Reshaping a minibinder against a DUF2203 family protein

The binder covers a patch of helices, strands and loops on a DUF2203 family protein from a Candidatus Woesearchaeota archaeon, where nonpolar side chains lie among charged ones. It has 86 residues and meets this surface with its third and fourth helices and the loop between them.

Target sequence: MKKYYSVSEAEAMIPKMKEKMVDLMKLSKAIDLLDSIDIQYDDEYETIKRDVLMNKKFHEFSLRFCKEVEKLLGQGIVLKDIDQGLVNFFSMHAGKEVFLCWKMGEDKIQHWYELDSSYEFKKTVDELKGKKKRI

Starting binder: KKIRKLLKKLKESADKDNISKIIKVLKELVEELEKQGDSKSKPVVRMLKLLIEFIEILEKTGDSGISSTIKFLVRIIIRILRFFLD

In silico complex, binder last:
């Protein structure tokens, strides 16, 4: 169920997304710590009770992370890069799907790009506001 | 077991940033787990389907690398599936 955002709709989501991103970044770091403890995926560690408990916590946190990413995607929000805090909102411009770009720490949507382009060639939202149709 | 072989392929594909092979192996994992019908694997199948959808969305763009979100998800899926095999 894909949702498309206008610039103003995406900007209205930013306060909630800031909160969500803090939680997701904390959760990903917790998962990384649990994974570093279990980077030795050999059979010897599977017989240790401590390693079983750490795997249970890893599973719980990983499911929670994935469930949150799935909810965002169902809302038309793509967690493009968890490390850099990059988030894309699905939008529509001139009949084509586009991404509205948001980076953690920004208070406004400032850039966008077409799905057949890339983040490096993102454009300013002034181009969206200056065209009422066709382009 | 066939799933263990698929997990090895998934790790190798991820280490080489081979996104087309990653998608192929993920789809094979979903098929194999659904054939087994184990209710305990339902959350993992959901995670695998999410990752496939996520990669397909990002693959449409011209970005030159695999995002840290994708690499993170692949890594956690491999560990979760190894746990289920025990």
């Amino acid at each position: 169920m894909k949702k498309y955002y206008s610039v103003s709709e995406a900007e209205a989501m930013i306060p909630k997304m800031k909160e969500k991103m803090v939680d997701l970044m904390k959760l990903s770091k917790a998962i990384d710590l649990l994974d570093s403890i279990d980077i030795q995926y050999d059979d010897e560690y599977e017989t240790i009770k401590r390693d079983v408990l750490m795997n249970k916590k890893f599973h719980e946190f990983s499911l929670r992370f994935c469930k949150e990413v799935e909810k965002l995607l169902g809302q038309g929000i793509v967690l493009k890069d968890i490390d850099q805090g990059l988030v894309n909102f699905f939008s529509m411009h001139a009949g084509k799907e586009v991404f509205l770009c948001w980076k953690m720490g920004e208070d406004k949507i400032q850039h966008w790009y077409e799905l057949d382009s890339s983040y490096e060639f993102k454009k300013t939202v002034d181009e969206l506001k200056g065209k009422k149709k066709r382009i | 077991k066939k799933i263990r072989k698929l997990l090895k392929k998934l790790k190798e594909s991820a280490d080489k940033d081979n996104i087309s092979k990653i998608i192929k192996v993920l789809k094979e994992l979903v098929e194999e787990l659904e054939k087994q019908g184990d209710s305990k694997s339902k959350p993992v199948v959901r995670m695998l389907k999410l990752l496939i959808e996520f990669i397909e969305i990002l693959e449409k763009t011209g970005d030159s690398g695999i995002s840290s979100t994708i690499k993170f998800l692949v890594r956690i899926i491999i560990r979760i599936l190894r746990f289920f095999l025990d």

All structures here are computed, and each change's effect is inferred from the modelled interface, not measured. Each step makes substitutions in the incumbent, the best binder so far, and is compared with it.

The first step pairs S67E with T69F. Binder S67 hydrogen-bonds to the backbone of target K80, and T69 to that of target L79 and I82. With both engineered in, the target is predicted to find a far looser partner. E67 makes no steady contact, while F69 lies against target F65, L79 and K80. Lost hydrogen bonds or the ring's bulk may be responsible.

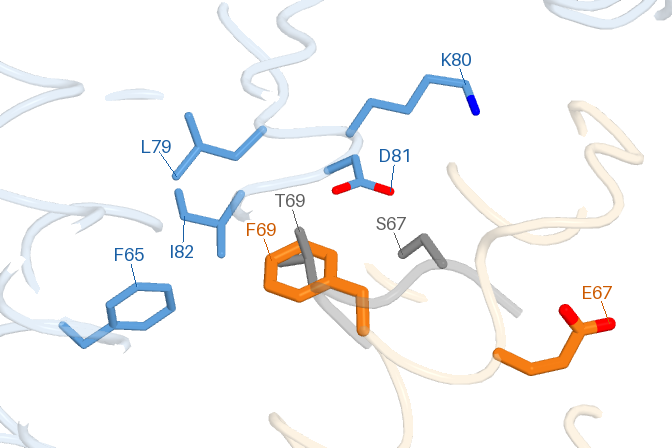
T69F and S67E near target F65, L79, K80 and I82, with old side chains gray, new ones orange and target residues blue. Here and below, any dashes link polar atoms that lie close in one sampled model; the text counts only contacts that most of the models share.

Next come L50I and L73F. Binder L50 rests on target C66, V69 and E70, and binder L73 on target F65. Incorporating both leaves predicted affinity about the same, and the incumbent stays. I50 lets go of target V69 while F73 reaches it, perhaps compensating.

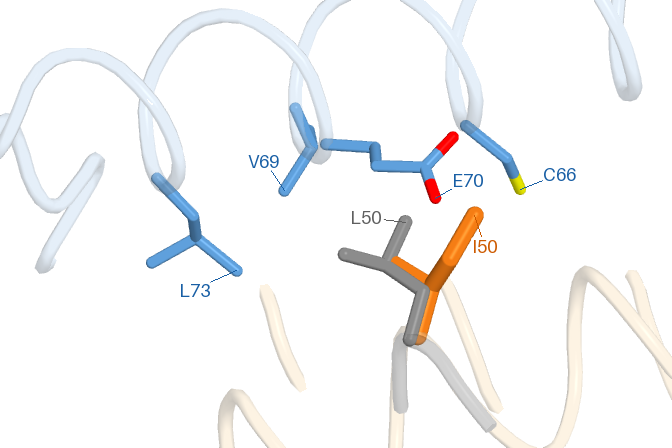
L50I beside target C66, V69, E70 and L73.

R79H replaces an arginine that forms a salt bridge with target D35, hydrogen-bonds to L34 and N55, and leans on F58. The computed verdict is neutral, so it is not kept. Histidine hydrogen-bonds to target D35 and N55 and still meets F58, apparently an adequate exchange.

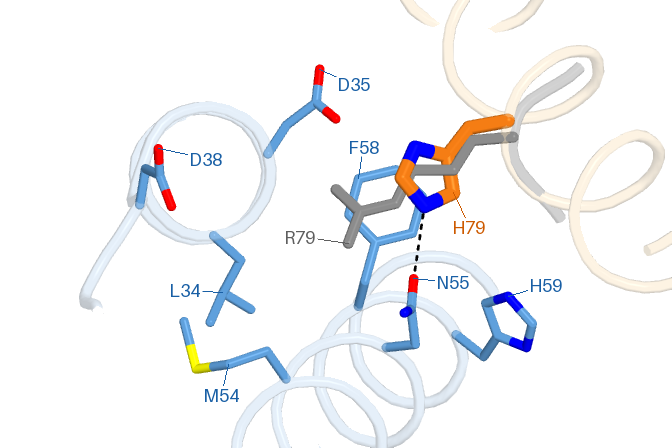
R79H among target L34, D35, N55 and F58.

F72I removes a ring that sits against target S28, I31 and F65. Predicted affinity turns out essentially unchanged, and F72 stays. Isoleucine reaches the same residues, suggesting that nonpolar contact matters more than aromaticity.

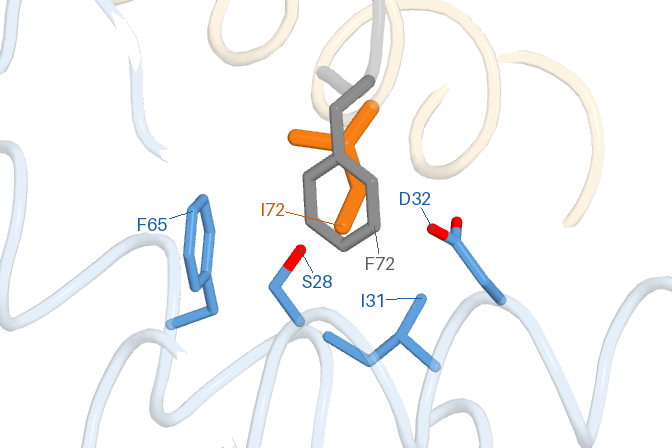
F72I facing target S28, I31 and F65.

I66D and R79K alter a loop residue without steady target contact and the arginine at target D35. The target is expected to find this binder a tighter partner, and it becomes the incumbent. K79 retains target D35 and F58, while D66 only grazes target K80 and D81. Binder D63 trades its salt bridge with target K80 for packing there and a hydrogen bond to Y113. Neither substitution can be credited alone.

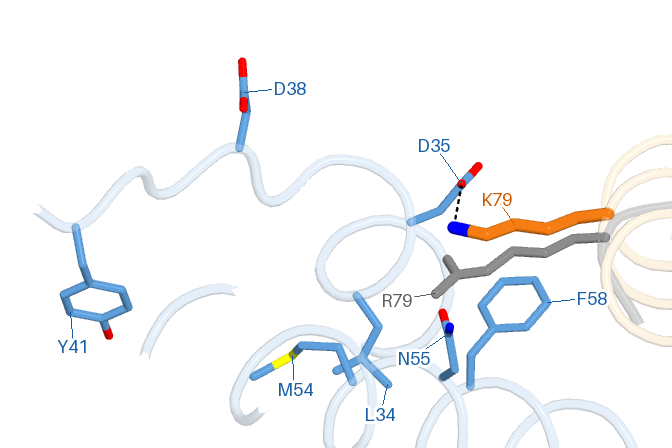
R79K near target L34, D35, N55 and F58.

R46H and T61S follow. Binder R46 pairs with the charge of target E70; T61 touches target F99, Y113 and L115, sharing a backbone hydrogen bond with the last. Incorporating both scarcely alters modelled affinity, and neither is kept. H46 hydrogen-bonds to target E70, and S61 keeps only L115, backbone bond included. The salt bridge seems dispensable.

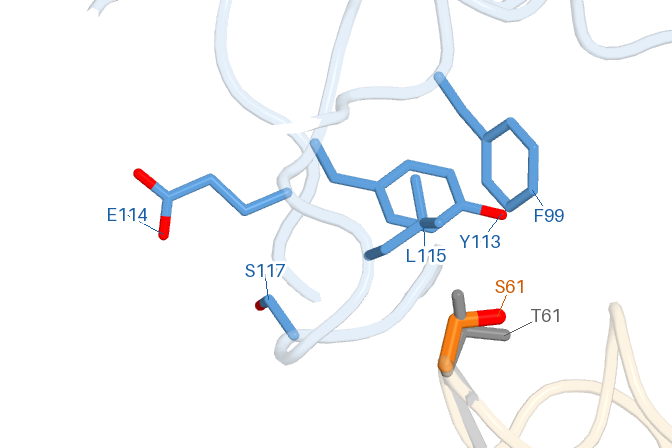
T61S beside target F99, Y113 and L115.

M47L and S68K change a methionine resting on target C66 and a serine that hydrogen-bonds to target D81 and the backbone of I82 and D83. The prediction is a loss. L47 still meets target C66, but K68 merely leans on D81. The missing hydrogen bonds may matter in this incumbent, though the leucine could also contribute.

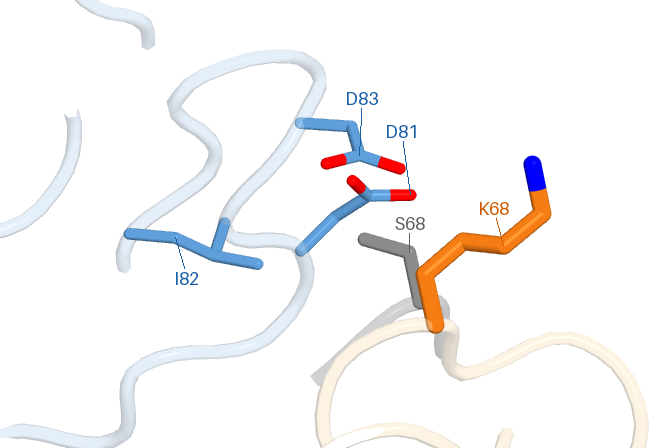
S68K near target D81, I82 and D83.

L50V and F72V shrink the side chains covering target C66, V69 and E70, and target S28, I31 and F65. Predicted affinity turns out lower. V50 retains only target E70, and V72 only F65. Valine is probably too short at one or both sites.

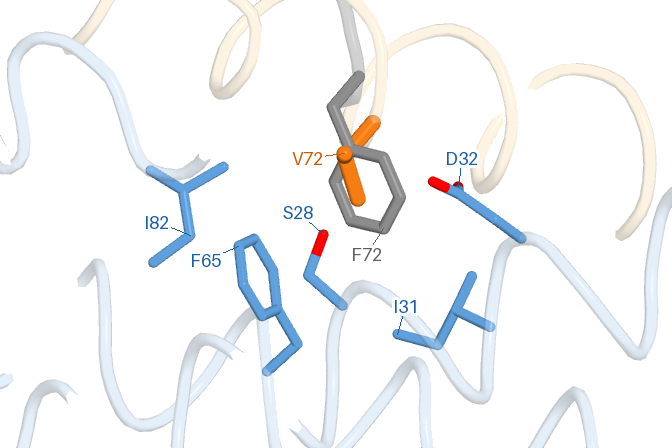
F72V facing target S28, I31 and F65.

E53P and D63L come next. Binder E53 rests on target L73, while D63 touches target K80 and S118 and hydrogen-bonds to Y113 and the Y119 backbone. With these, the target is predicted to find a much looser partner. Neither new residue holds a steady contact. Proline may distort the third helix, and leucine cannot replace aspartate's hydrogen bonds.

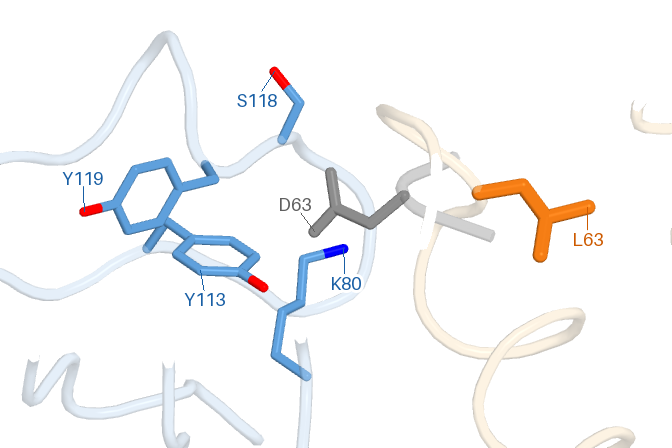
D63L among target K80, Y113, S118 and Y119.

F54Q and T69M replace a ring lying on target V69, V78 and L79 and the threonine bonded to the target backbone. Incorporating them sharply reduces predicted affinity. Q54 only hydrogen-bonds to the backbone of target L79, while M69 nestles against target F65, L79 and I82. Stripping the ring from a nonpolar patch is the likelier cost.

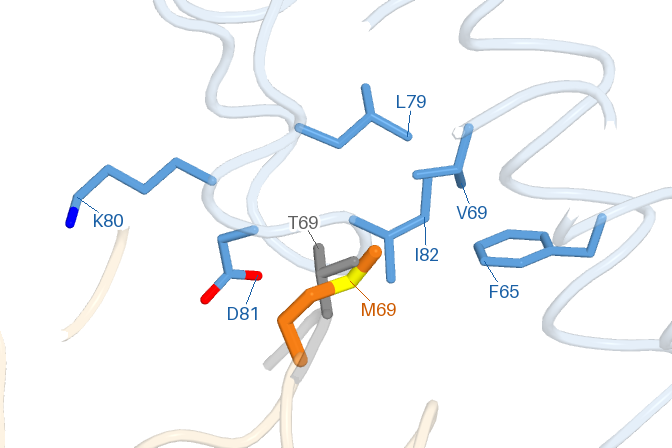
T69M near target F65, L79 and I82.

I57A and F72L alter the residues covering target L73 and F90, and target S28, I31 and F65. The computed verdict is a loss. L72 preserves the ring's partners, whereas A57 only brushes target F90 and F99, which points tentatively to alanine leaving a gap.

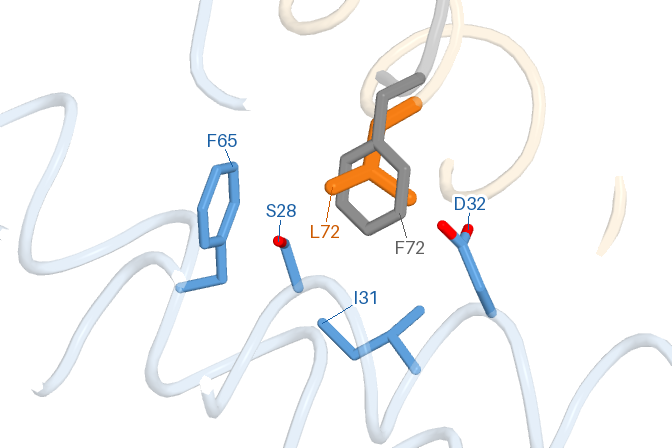
F72L facing target S28, I31 and F65.

T61M joins S68K, changing the threonine at target F99, Y113 and L115 and the serine bonded around target D81. Modelled affinity turns out far lower. M61 reaches target K80, N88, F99 and Y113 but gives up L115 and its backbone bond, and K68 hardly meets the target. The longer side chain at 61 may displace the loop.

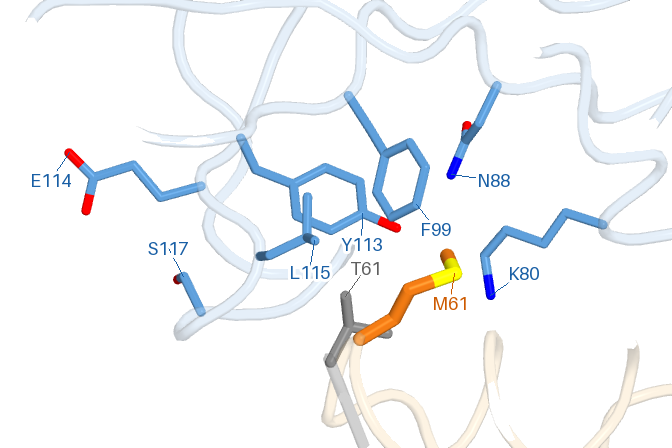
T61M among target K80, N88, F99, Y113 and L115.

R46F, made alone, replaces the arginine paired with target E70. The target is predicted to find this a tighter partner, and it becomes the incumbent. The ring spreads across target L63, C66, K67 and E70. Covering this helix face, including the hydrocarbon stems of its charged residues, seems worth more than an exposed salt bridge.

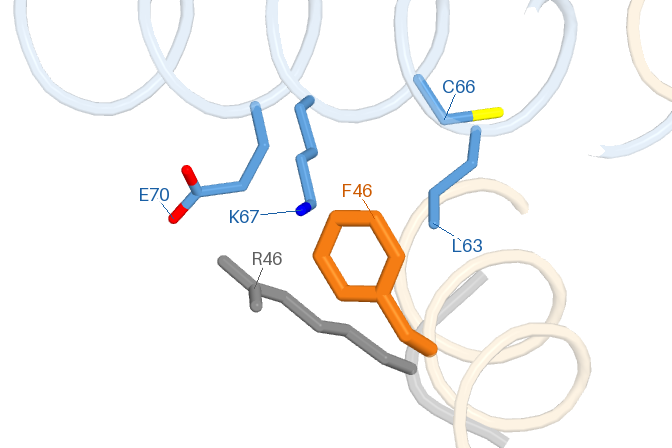
R46F beside target L63, C66, K67 and E70.

L50W and I57L change the leucine on target C66, V69 and E70 and the isoleucine on target F90. Incorporating both is expected to reduce affinity greatly. W50 keeps the same partners and L57 adds target F99, but binder F46 loses target L63, C66 and K67. Tryptophan may crowd that ring, a helical turn away.

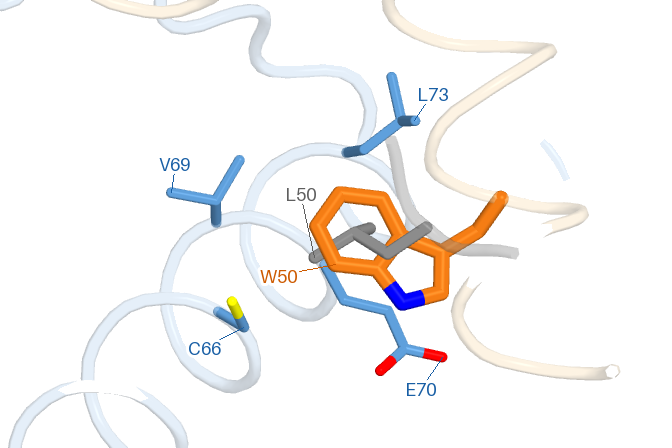
L50W beside target C66, V69, E70 and L73.

T69M is now paired with I80N. Binder T69 bonds to the backbone of target L79 and I82, and I80 rests on target F58 and H59. The prediction is a gain, giving a new incumbent. M69 again meets target F65, L79 and I82, while N80 keeps isoleucine's partners and adds hydrogen bonds to target H59 and S62. Either could supply the benefit, and methionine's fit here further implicates F54Q in the earlier loss.

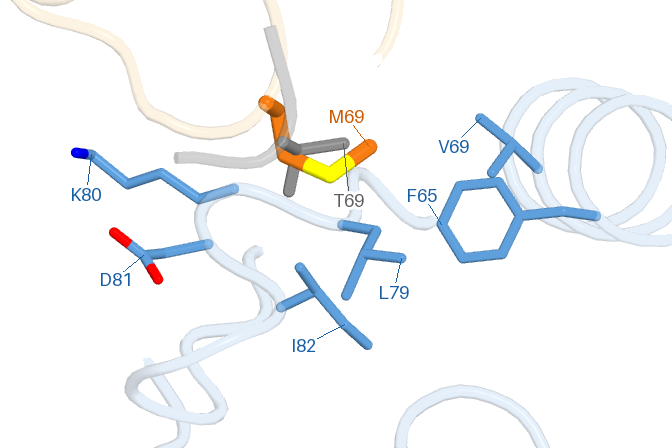
T69M near target F65, V69, L79 and I82.

A14S and S68K change a first-helix residue with no steady target contact and a serine now bonded only to target D81. Predicted affinity turns out about the same, so the incumbent stands. S14 makes no contact, and K68 skims target D81. Serine may simply have less to lose in this incumbent.

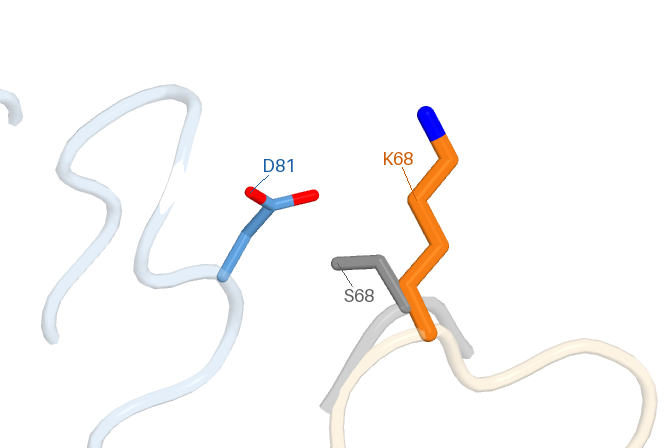
S68K beside target D81.

K2I replaces a first-helix lysine that has no steady target contact. The target is expected to find an essentially unchanged partner, and the substitution is dropped. Isoleucine also stays clear of the interface, which probably explains the indifference.

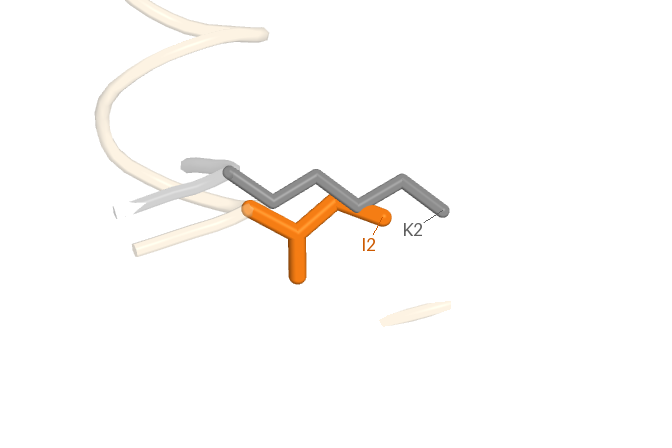
K2I, with no target residue near enough to draw.

The best design carries R46F, I66D, T69M, R79K and I80N. It is predicted to bind far better than the start, with a confidently modelled interface.

Final binder: KKIRKLLKKLKESADKDNISKIIKVLKELVEELEKQGDSKSKPVVFMLKLLIEFIEILEKTGDSGDSSMIKFLVRIIIKNLRFFLD

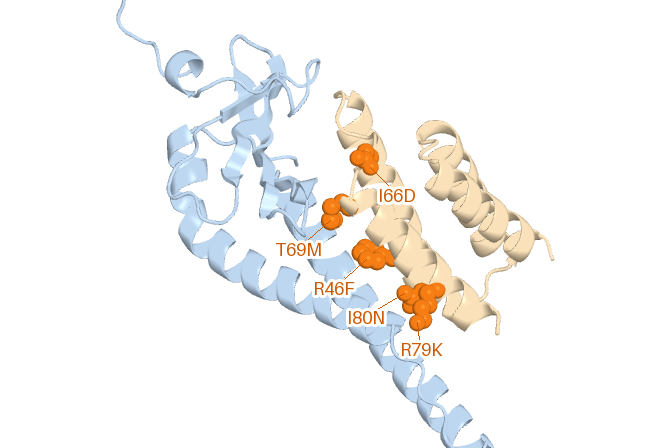
The final complex, with the target pale blue, the binder pale orange and side chains that differ from the start as orange spheres.

The predictions favor nonpolar coverage along the binder's third helix: phenylalanine at 46 over target L63 to E70, leucine or isoleucine at 50, a ring at 54 on target V78 and L79, and isoleucine at 57 against target F90. On the fourth helix, they favor methionine at 69 and phenylalanine or isoleucine at 72, both meeting target F65. Of the retained substitutions, only R46F is tested alone.

Around that core, the models favor a small residue at 61 that preserves the backbone bond to target L115, aspartate at 63 for target Y113 and Y119, lysine at 79 for target D35, and asparagine at 80 for target H59 and S62. Lysine at 68 shows no benefit. Changes to avoid, though all are judged in pairs, include excess bulk at 50, 61 or 69, shrinking 50, 57 or 72, proline at 53, a polar residue at 54 and a nonpolar one at 63.